Scientist: The target is the SCP2 sterol-binding domain-containing protein from Peribacillus tepidiphilus: MSELLKQFIKECNKRNHISLLLPEKGMYVKILIGESQYGFFISKEAITLELSEESHTIVQIECNLQTATAWLSGKMKLQELINQKTMKVKGSFRDVLRLESIVMLAKPY

The starting nanobody, numbered sequentially, is: QVQLQESGGGLVQAGGSLRLSCAASGRTSSISDMGWFRQAPGKEREFVAAIEISSGNTNYADSVKGRFTISRDNAKNTVYLQMNSLKPEDTAVYYCAANKRDAGGYMSFYWGQGTQVTVSS

Predicted complex (target, then binder):
């Protein structure tokens, strides 16, 4: 999981146009896989593994490792995984859909 | 189960106006947000506007601020998108979207079939 997140963050930070989608106050994405917790923080400047105490926006995702891999690699969209009930998500409507756009733009084709 | 039905799309000249409607039916009591997205040919689907059902708080994409207004009929499960000062760049299929939350706050998403809006110059 940690290597998957590092690779995802690396791909996101390569994309100059993602900044148009980034929230002004930042967004923390928490990923729960079994008893393990992972996360990354999205801001106007960069996407990092560190949590900012100034963030008031949290998106929480529950899934297994295979589902997280399919999502973060761009194989499947977040909405598809939610509808298949392989992923459970908490967050604001806008933040969750913004997150999907960021993940989709981070992919090479 | 939630079904969303859009209406009000069509052909309009640049500078004109249209009003889209989206009626929700089925198990609607836990819908927390409704909104509009659009997709032009060859482009990714993009956010347009959303309204939080309980508060009435609205949110808009920068490209439509000041021109589009989302509203909700308090007595109905219907949201509207008033589109003014339309530009050819607004040409797209417009999709209504809703989310429901379960008791734990976990989301489900629902989409309408889409309605075509075409703005001619």
């Amino acid at each position: 999981m940690s290597e998957l997140l590092k690779q995802f963050i690396k791909e996101c930070n390569k994309r100059n146009h993602i900044s148009l989608l980034l929230p002004e106050k930042g967004m923390y994405v928490k990923i729960l896989i079994g008893e393990s917790q992972y996360g990354f923080f999205i801001s106007k400047e960069a996407i990092t593994l560190e949590l900012s105490e100034e963030s008031h926006t949290i998106v929480q995702i529950e899934c297994n490792l295979q589902t997280a891999t399919a999502w973060l690699s761009g194989k499947m969209k977040l909405q598809e995984l939610i509808n298949q009930k392989t992923m459970k998500v908490k967050g604001s409507f806008r933040d969750v859909l913004r997150l999907e756009s960021i993940v989709m733009l981070a992919k090479p084709y | 189960q939630v079904q969303l039905q859009e209406s009000g799309g069509g052909l309009v000249q640049a500078g004109g106006s249209l009003r889209l409607s989206c009626a929700a039916s089925g198990r609607t009591s836990s819908i927390s947000d409704m909104g509009w997205f659009r997709q032009a040919p060859g482009k990714e689907r993009e956010f347009v506007a959303a309204i939080e059902i309980s508060s009435g708080n609205t949110n808009y994409a920068d490209s439509v601020k000041g021109r589009f207004t989302i509203s909700r009929d308090n007595a109905k499960n219907t949201v509207y998108l008033q589109m003014n000062s339309l530009k050819p760049e607004d040409t797209a299929v417009y999709y209504c979207a809703a989310n429901k939350r379960d008791a734990g706050g976990y989301m489900s998403f629902y989409w309408g079939q889409g309605t075509q809006v075409t703005v001619s110059s």

Colleague: All structures and binding effects here are computed, and would need experiments to confirm them.

Scientist: Is changing the binder's methionine 34 to valine and phenylalanine 109 to asparagine a gain or a loss?

Colleague: A predicted loss, with no reliable pose. Met34 in CDR1 only grazes target Phe93, but Phe109 in CDR3 rests against target Gln79, Ile82, Phe93, Val96 and Leu97. The starting design may depend on that ring covering a largely hydrophobic patch.

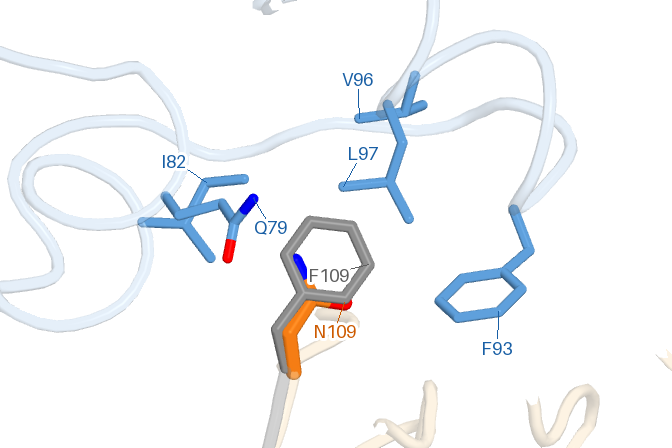
Phenylalanine 109 to asparagine, overlaid on the starting pose near target Ile82 and Phe93, with the old side chain gray, the new orange and target residues blue. Throughout, dashed lines are the polar contacts of just the one model drawn; some don't hold up in repeat predictions, and the text doesn't count them.

Scientist: Is the target bound less tightly after aspartate 33 to histidine, arginine 101 to tyrosine and phenylalanine 109 to asparagine?

Colleague: Yes, less tightly, by prediction. Asp33 in CDR1 lies against target Phe93, and Arg101 in CDR3 hydrogen-bonds to target Gly91's backbone. The variant finds no convincing placement. Both rounds remove Phe109, which suggests a shared cause without proving it.

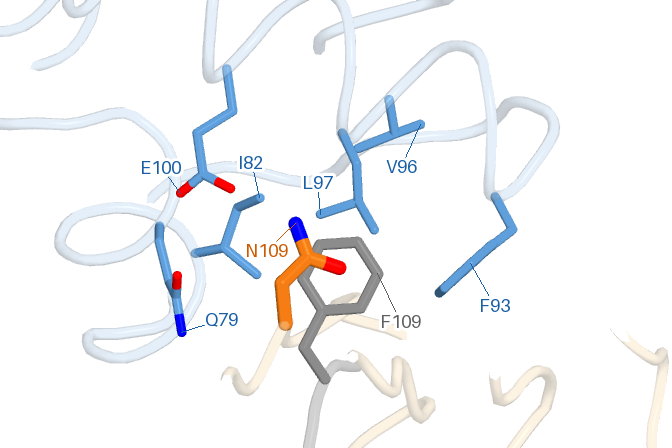
Phenylalanine 109 to asparagine, near target Phe93, Val96 and Leu97.

Scientist: Can I order aspartate 33 to histidine, asparagine 99 to tyrosine and arginine 101 to tyrosine without losing binding?

Colleague: Yes, predicted binding holds about steady. His33 and CDR3's Tyr99 keep their predecessors' contact with target Phe93, while Tyr101 bonds to the target backbone at both Gly91 and Phe93. The pose shifts: framework Glu44 gains a salt bridge to target Lys107, but Phe109 leaves target Phe93, Val96 and Leu97. These may cancel out. The starting design remains the current lead.

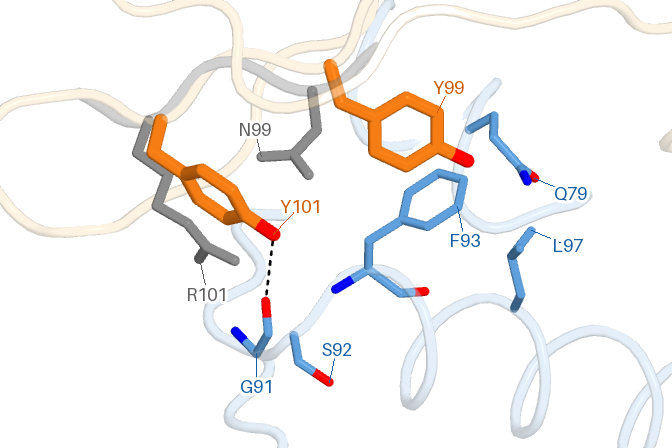
Arginine 101 and asparagine 99 to tyrosine, near target Gly91 and Phe93.

Scientist: How do glycine 104 to glutamine, tyrosine 106 to valine and methionine 107 to phenylalanine alter the interaction?

Colleague: It is predicted to weaken, with no dependable pose. These CDR3 residues grip a target strand: Gly104's backbone bonds to Lys90, Tyr106 lies over Lys88 through Lys90 and bonds to neighboring Glu62, and Met107 pairs backbones with Val89. Reshaping all three probably spoils that fit.

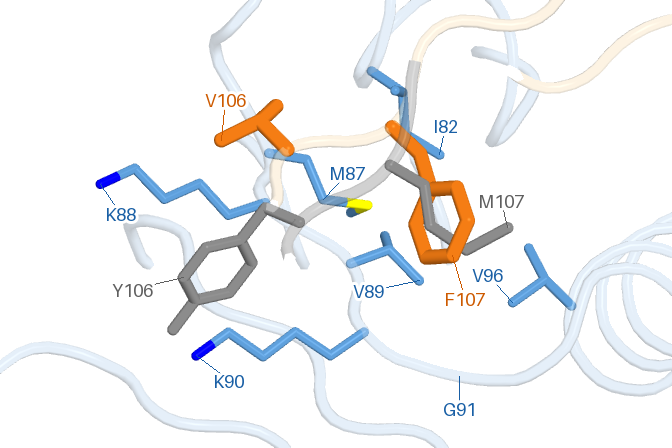
Methionine 107 to phenylalanine and tyrosine 106 to valine, near target Lys88, Val89 and Lys90.

Scientist: Do asparagine 59 to glycine and phenylalanine 109 to glycine bring a gain or a loss?

Colleague: Seemingly a loss, and the modelled pose becomes uncertain. Asn59 in CDR2 hydrogen-bonds to target Arg94. Glycine has no side chain to replace either that bond or Phe109's packing.

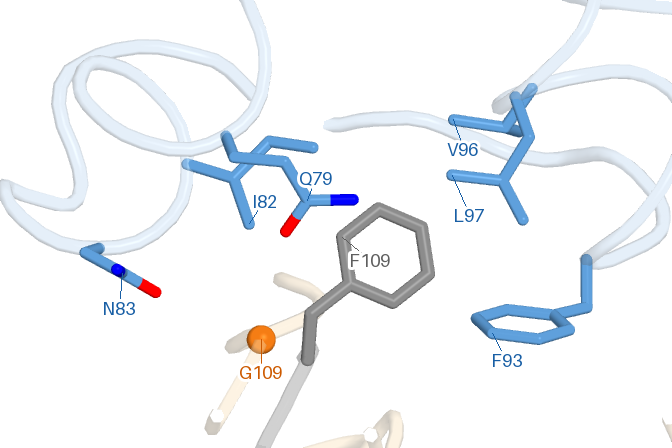
Phenylalanine 109 to glycine, near target Ile82, Phe93 and Leu97.

Scientist: Does binding loosen after serine 29 to phenylalanine, asparagine 57 to serine and asparagine 99 to tyrosine?

Colleague: No, it is predicted to tighten, making this the current lead. Position 29 in CDR1 makes no lasting contact, and Ser57 in CDR2 just brushes target Arg94. Tyr99 keeps target Phe93, adds Ser92 and bonds to Gly91's backbone. As the pose shifts, framework Phe47 meets target Phe93 and Leu97, and Glu44 forms a salt bridge with target Lys77, though Asn59 and Arg101 lose their hydrogen bonds. Tyr99's broader contact plausibly helps, but it isn't tested alone.

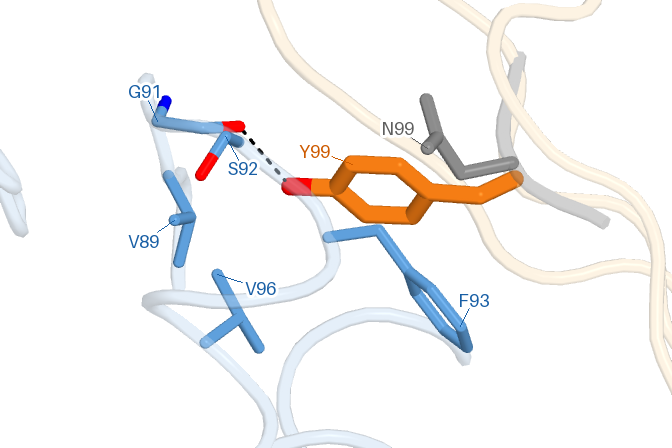
Asparagine 99 to tyrosine, near target Gly91, Ser92 and Phe93.

Scientist: Is it safe to order tyrosine 99 to valine with tyrosine 106 to proline?

Colleague: No, expected binding drops sharply, and no clear pose emerges. Valine lacks Tyr99's reach and ring beside target Phe93. Proline cannot make Tyr106's bond to target Glu62, and may distort the loop.

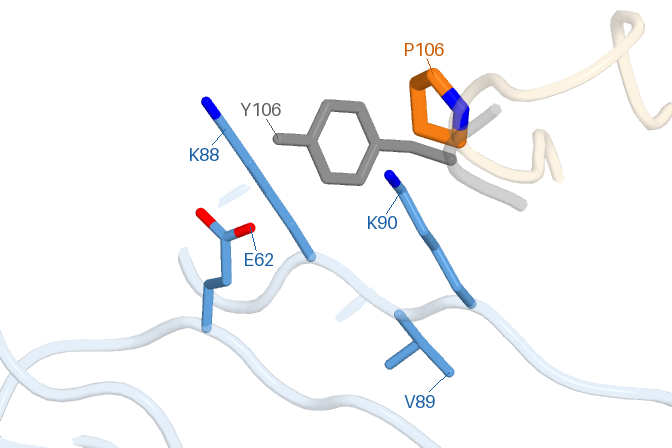
Tyrosine 106 to proline, overlaid on the lead's pose near target Glu62 and Lys90.

Scientist: What do aspartate 33 to histidine and serine 57 to aspartate do to the interaction?

Colleague: They greatly diminish it in the prediction, leaving the placement unresolved. Asp33 contacts target Phe93, and Ser57 hardly reaches target Arg94. An acid near arginine sounds favorable, and His33 was tolerated in round three, so the contacts don't explain this.

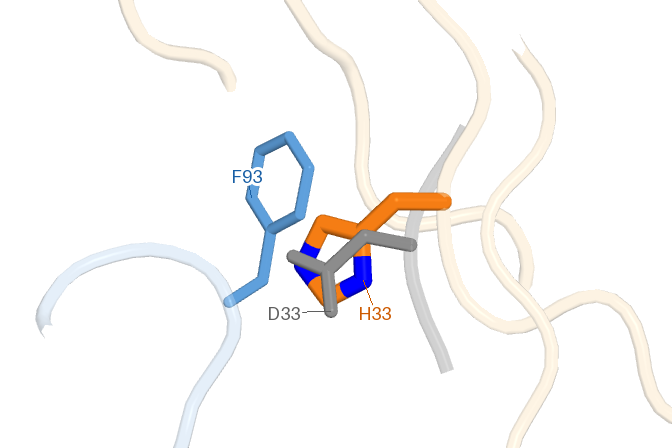
Aspartate 33 to histidine, beside target Phe93.

Scientist: Gain or loss for aspartate 33 to histidine, lysine 100 to threonine and phenylalanine 109 to asparagine?

Colleague: A predicted gain, and all three enter the current lead. His33 stays against target Phe93, while position 100 in CDR3 has no stable contact either way. Asn109 gives up Phe93, keeps Ile82 and hydrogen-bonds to side chains and backbone at target Gln79 and Asn83. Tyr99 now bonds to Gln79 too, although binder residues 58 and 59 lose contacts with target Arg94.

Asn109 featured in two earlier losses, so context appears to matter. With Tyr99 covering target Phe93, position 109 may be free to serve the polar residues nearby.

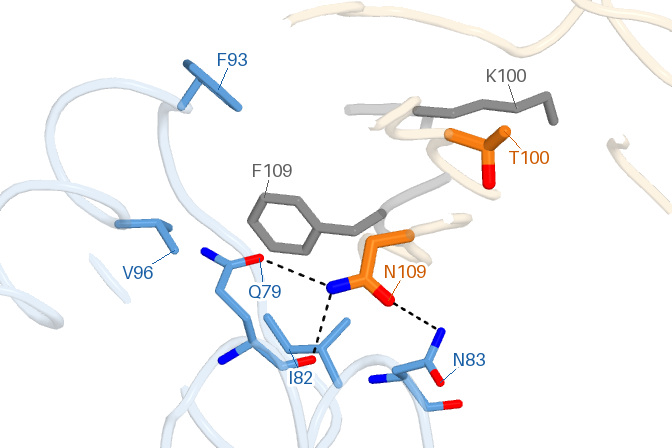
Phenylalanine 109 to asparagine and lysine 100 to threonine, near target Gln79, Ile82 and Asn83.

Scientist: Will the target be held less tightly after methionine 34 to valine and arginine 101 to tyrosine?

Colleague: No, more tightly in the model, so both join the current lead. Neither residue at 34 touches the target consistently. Arg101 bonds only to target Gly91's backbone, whereas Tyr101 also bonds to Phe93's. That may outweigh losing Met107's packing on target Val89 and one Asn109 bond to target Gln79, though Val34 could contribute indirectly.

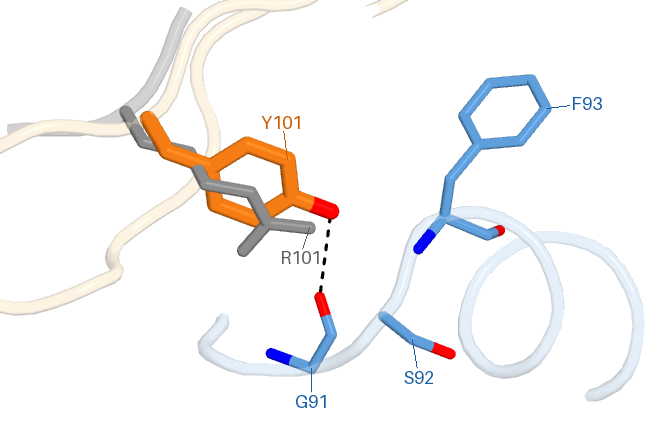
Arginine 101 to tyrosine, near target Gly91, Ser92 and Phe93.

Scientist: Can I order tyrosine 99 to phenylalanine and tyrosine 110 to phenylalanine without worry?

Colleague: Yes, computed binding should hold roughly level, so the current lead stays. Phe99 keeps target Phe93 but loses Gln79, to which Asn109 regains a bond while shedding other contacts. Position 110 in CDR3 loses only a faint touch on target Asn83. At 99, the ring seems to matter more than the hydroxyl.

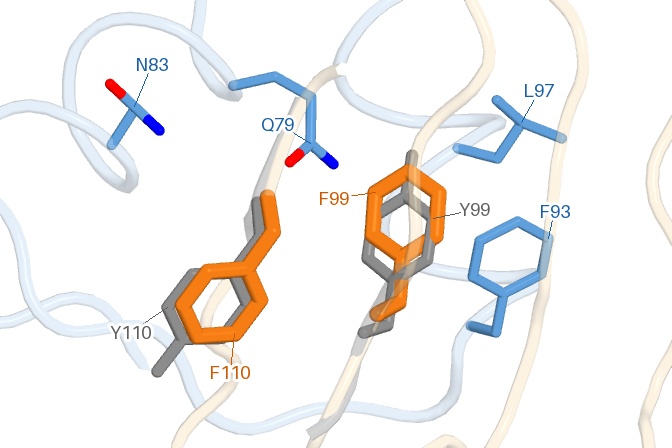
Tyrosines 99 and 110 to phenylalanine, near target Gln79, Asn83 and Phe93.

Scientist: Tell me the effect of alanine 50 to glycine, tyrosine 99 to isoleucine and tyrosine 106 to lysine.

Colleague: The predicted interaction is much weaker, with no trustworthy pose. Ala50 in CDR2 and Tyr99 both press against target Phe93, and the replacements offer less surface. Lys106 could pair with target Glu62, but would bring positive charge beside target Lys88 and Lys90.

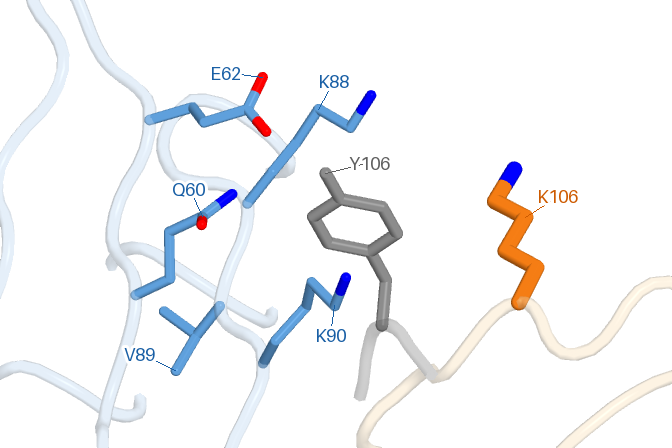
Tyrosine 106 to lysine, overlaid on the lead's pose near target Glu62, Lys88 and Lys90.

Scientist: Would you call tyrosine 99 to aspartate, glycine 104 to proline and tyrosine 110 to phenylalanine a gain or a loss?

Colleague: Seemingly a large loss, without a settled model. Phe110 was tolerated before, pointing to the other changes. Aspartate puts charge against target Phe93, and proline may bend the backbone that bonds to target Lys90.

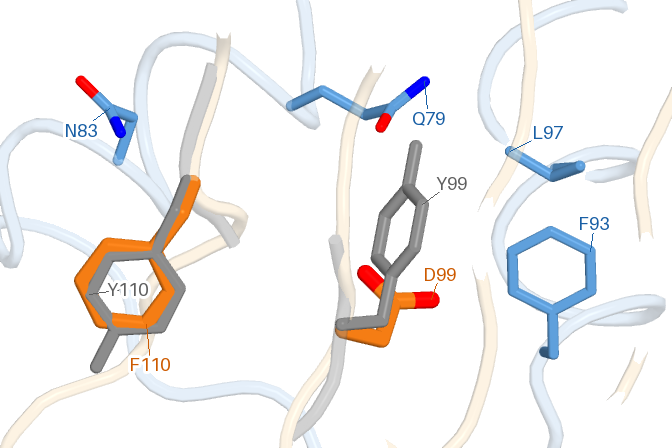
Tyrosine 99 to aspartate and tyrosine 110 to phenylalanine, overlaid on the lead's pose near target Asn83 and Phe93.

Scientist: Is binding looser after tyrosine 99 to glutamate, glycine 104 to tyrosine and methionine 107 to tyrosine?

Colleague: Yes, far looser by prediction, and the pose is doubtful. Again an acid replaces the ring beside target Phe93. Bulky tyrosines may also crowd the backbone bonds to target Lys90 and Val89, and Met107's spot against target Val96.

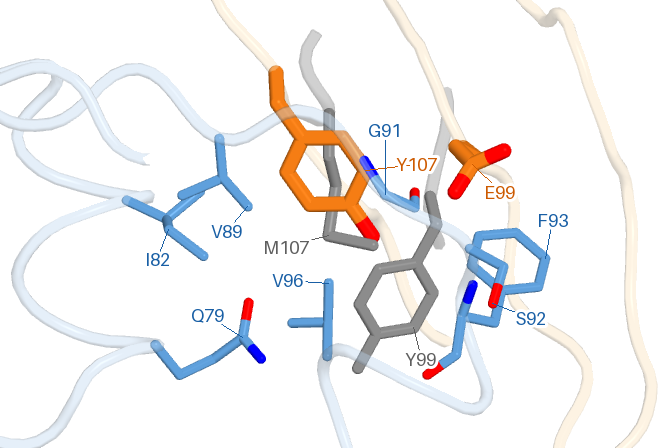
Methionine 107 to tyrosine and tyrosine 99 to glutamate, near target Val89, Phe93 and Val96.

Scientist: Could I safely order histidine 33 to leucine, asparagine 109 to tryptophan and tyrosine 110 to asparagine?

Colleague: No, predicted binding falls steeply, with no credible placement. His33's contact with target Phe93 and Tyr110's slight one with Asn83 are both at stake. Tryptophan is also unlikely to reproduce Asn109's compact hydrogen bonding to target Gln79 and Asn83.

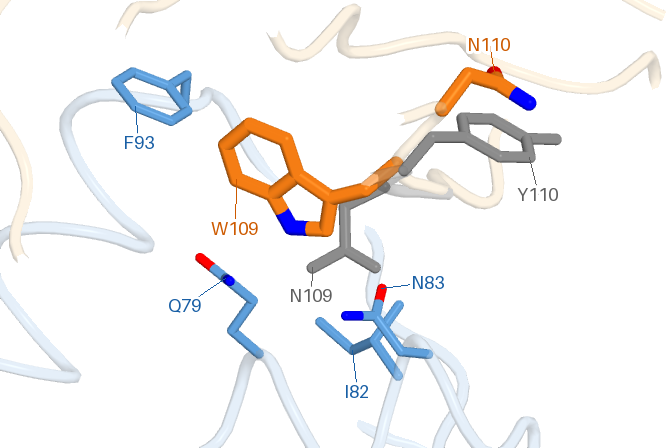
Asparagine 109 to tryptophan and tyrosine 110 to asparagine, near target Gln79 and Asn83.

Scientist: How does the interaction respond to tyrosine 99 to asparagine, tyrosine 101 to arginine and tyrosine 106 to phenylalanine?

Colleague: It is greatly diminished in the model, and no firm pose remains. Phe106 lacks the hydroxyl that bonds to target Glu62. The other changes restore starting residues, but with Phe109 gone, target Phe93 may be left poorly covered.

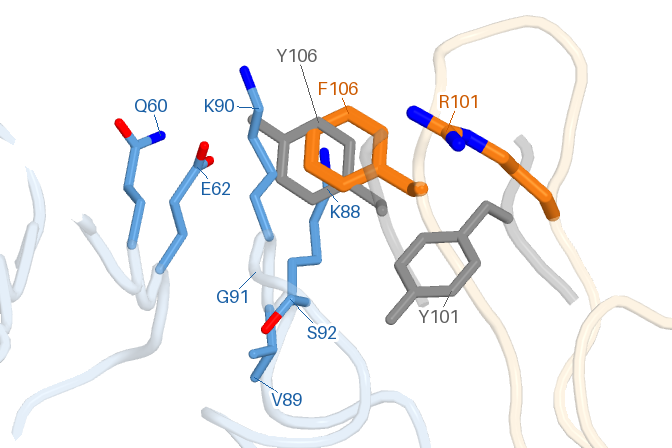
Tyrosine 106 to phenylalanine and tyrosine 101 to arginine, overlaid on the lead's pose near target Glu62 and Gly91.

Scientist: Which design comes out best?

Colleague: The current lead, carrying the changes from rounds six, nine and ten. It has a confident modelled interface and is predicted to bind far better than the start: QVQLQESGGGLVQAGGSLRLSCAASGRTFSISHVGWFRQAPGKEREFVAAIEISSGSTNYADSVKGRFTISRDNAKNTVYLQMNSLKPEDTAVYYCAAYTYDAGGYMSNYWGQGTQVTVSS

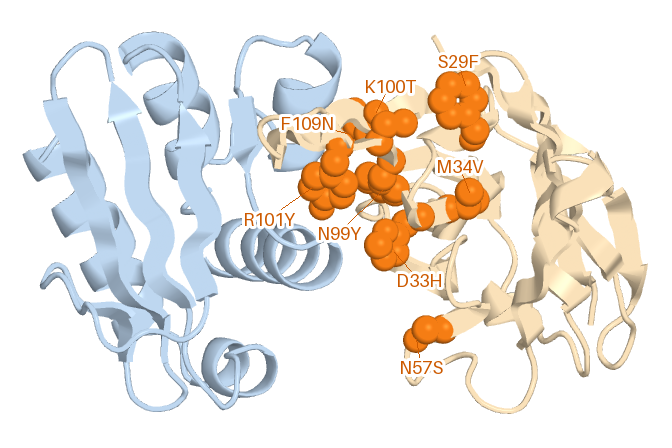
The final complex, with the target pale blue, the binder pale orange and changed side chains as orange spheres.

Scientist: What does this target want from a binder?

Colleague: The predictions favor surrounding target Phe93 with an aromatic ring at binder position 99, alongside His33 and Ala50, while Tyr101 bonds to the adjacent target backbone. With Tyr99 present, they favor a small polar Asn109 facing target Gln79 and Asn83. They also favor keeping Gly104, Tyr106 and Met107 along the target's Lys88 to Lys90 strand. In the framework, Phe37 and Phe47 cover target Leu97, and acidic Glu44 pairs with target Lys77 and Lys107.

They disfavor aliphatic or acidic residues at 99, altering the strand-gripping trio, and removing Phe109 without a ring at 99. Those changes always came in combination, so each individual warning is an inference.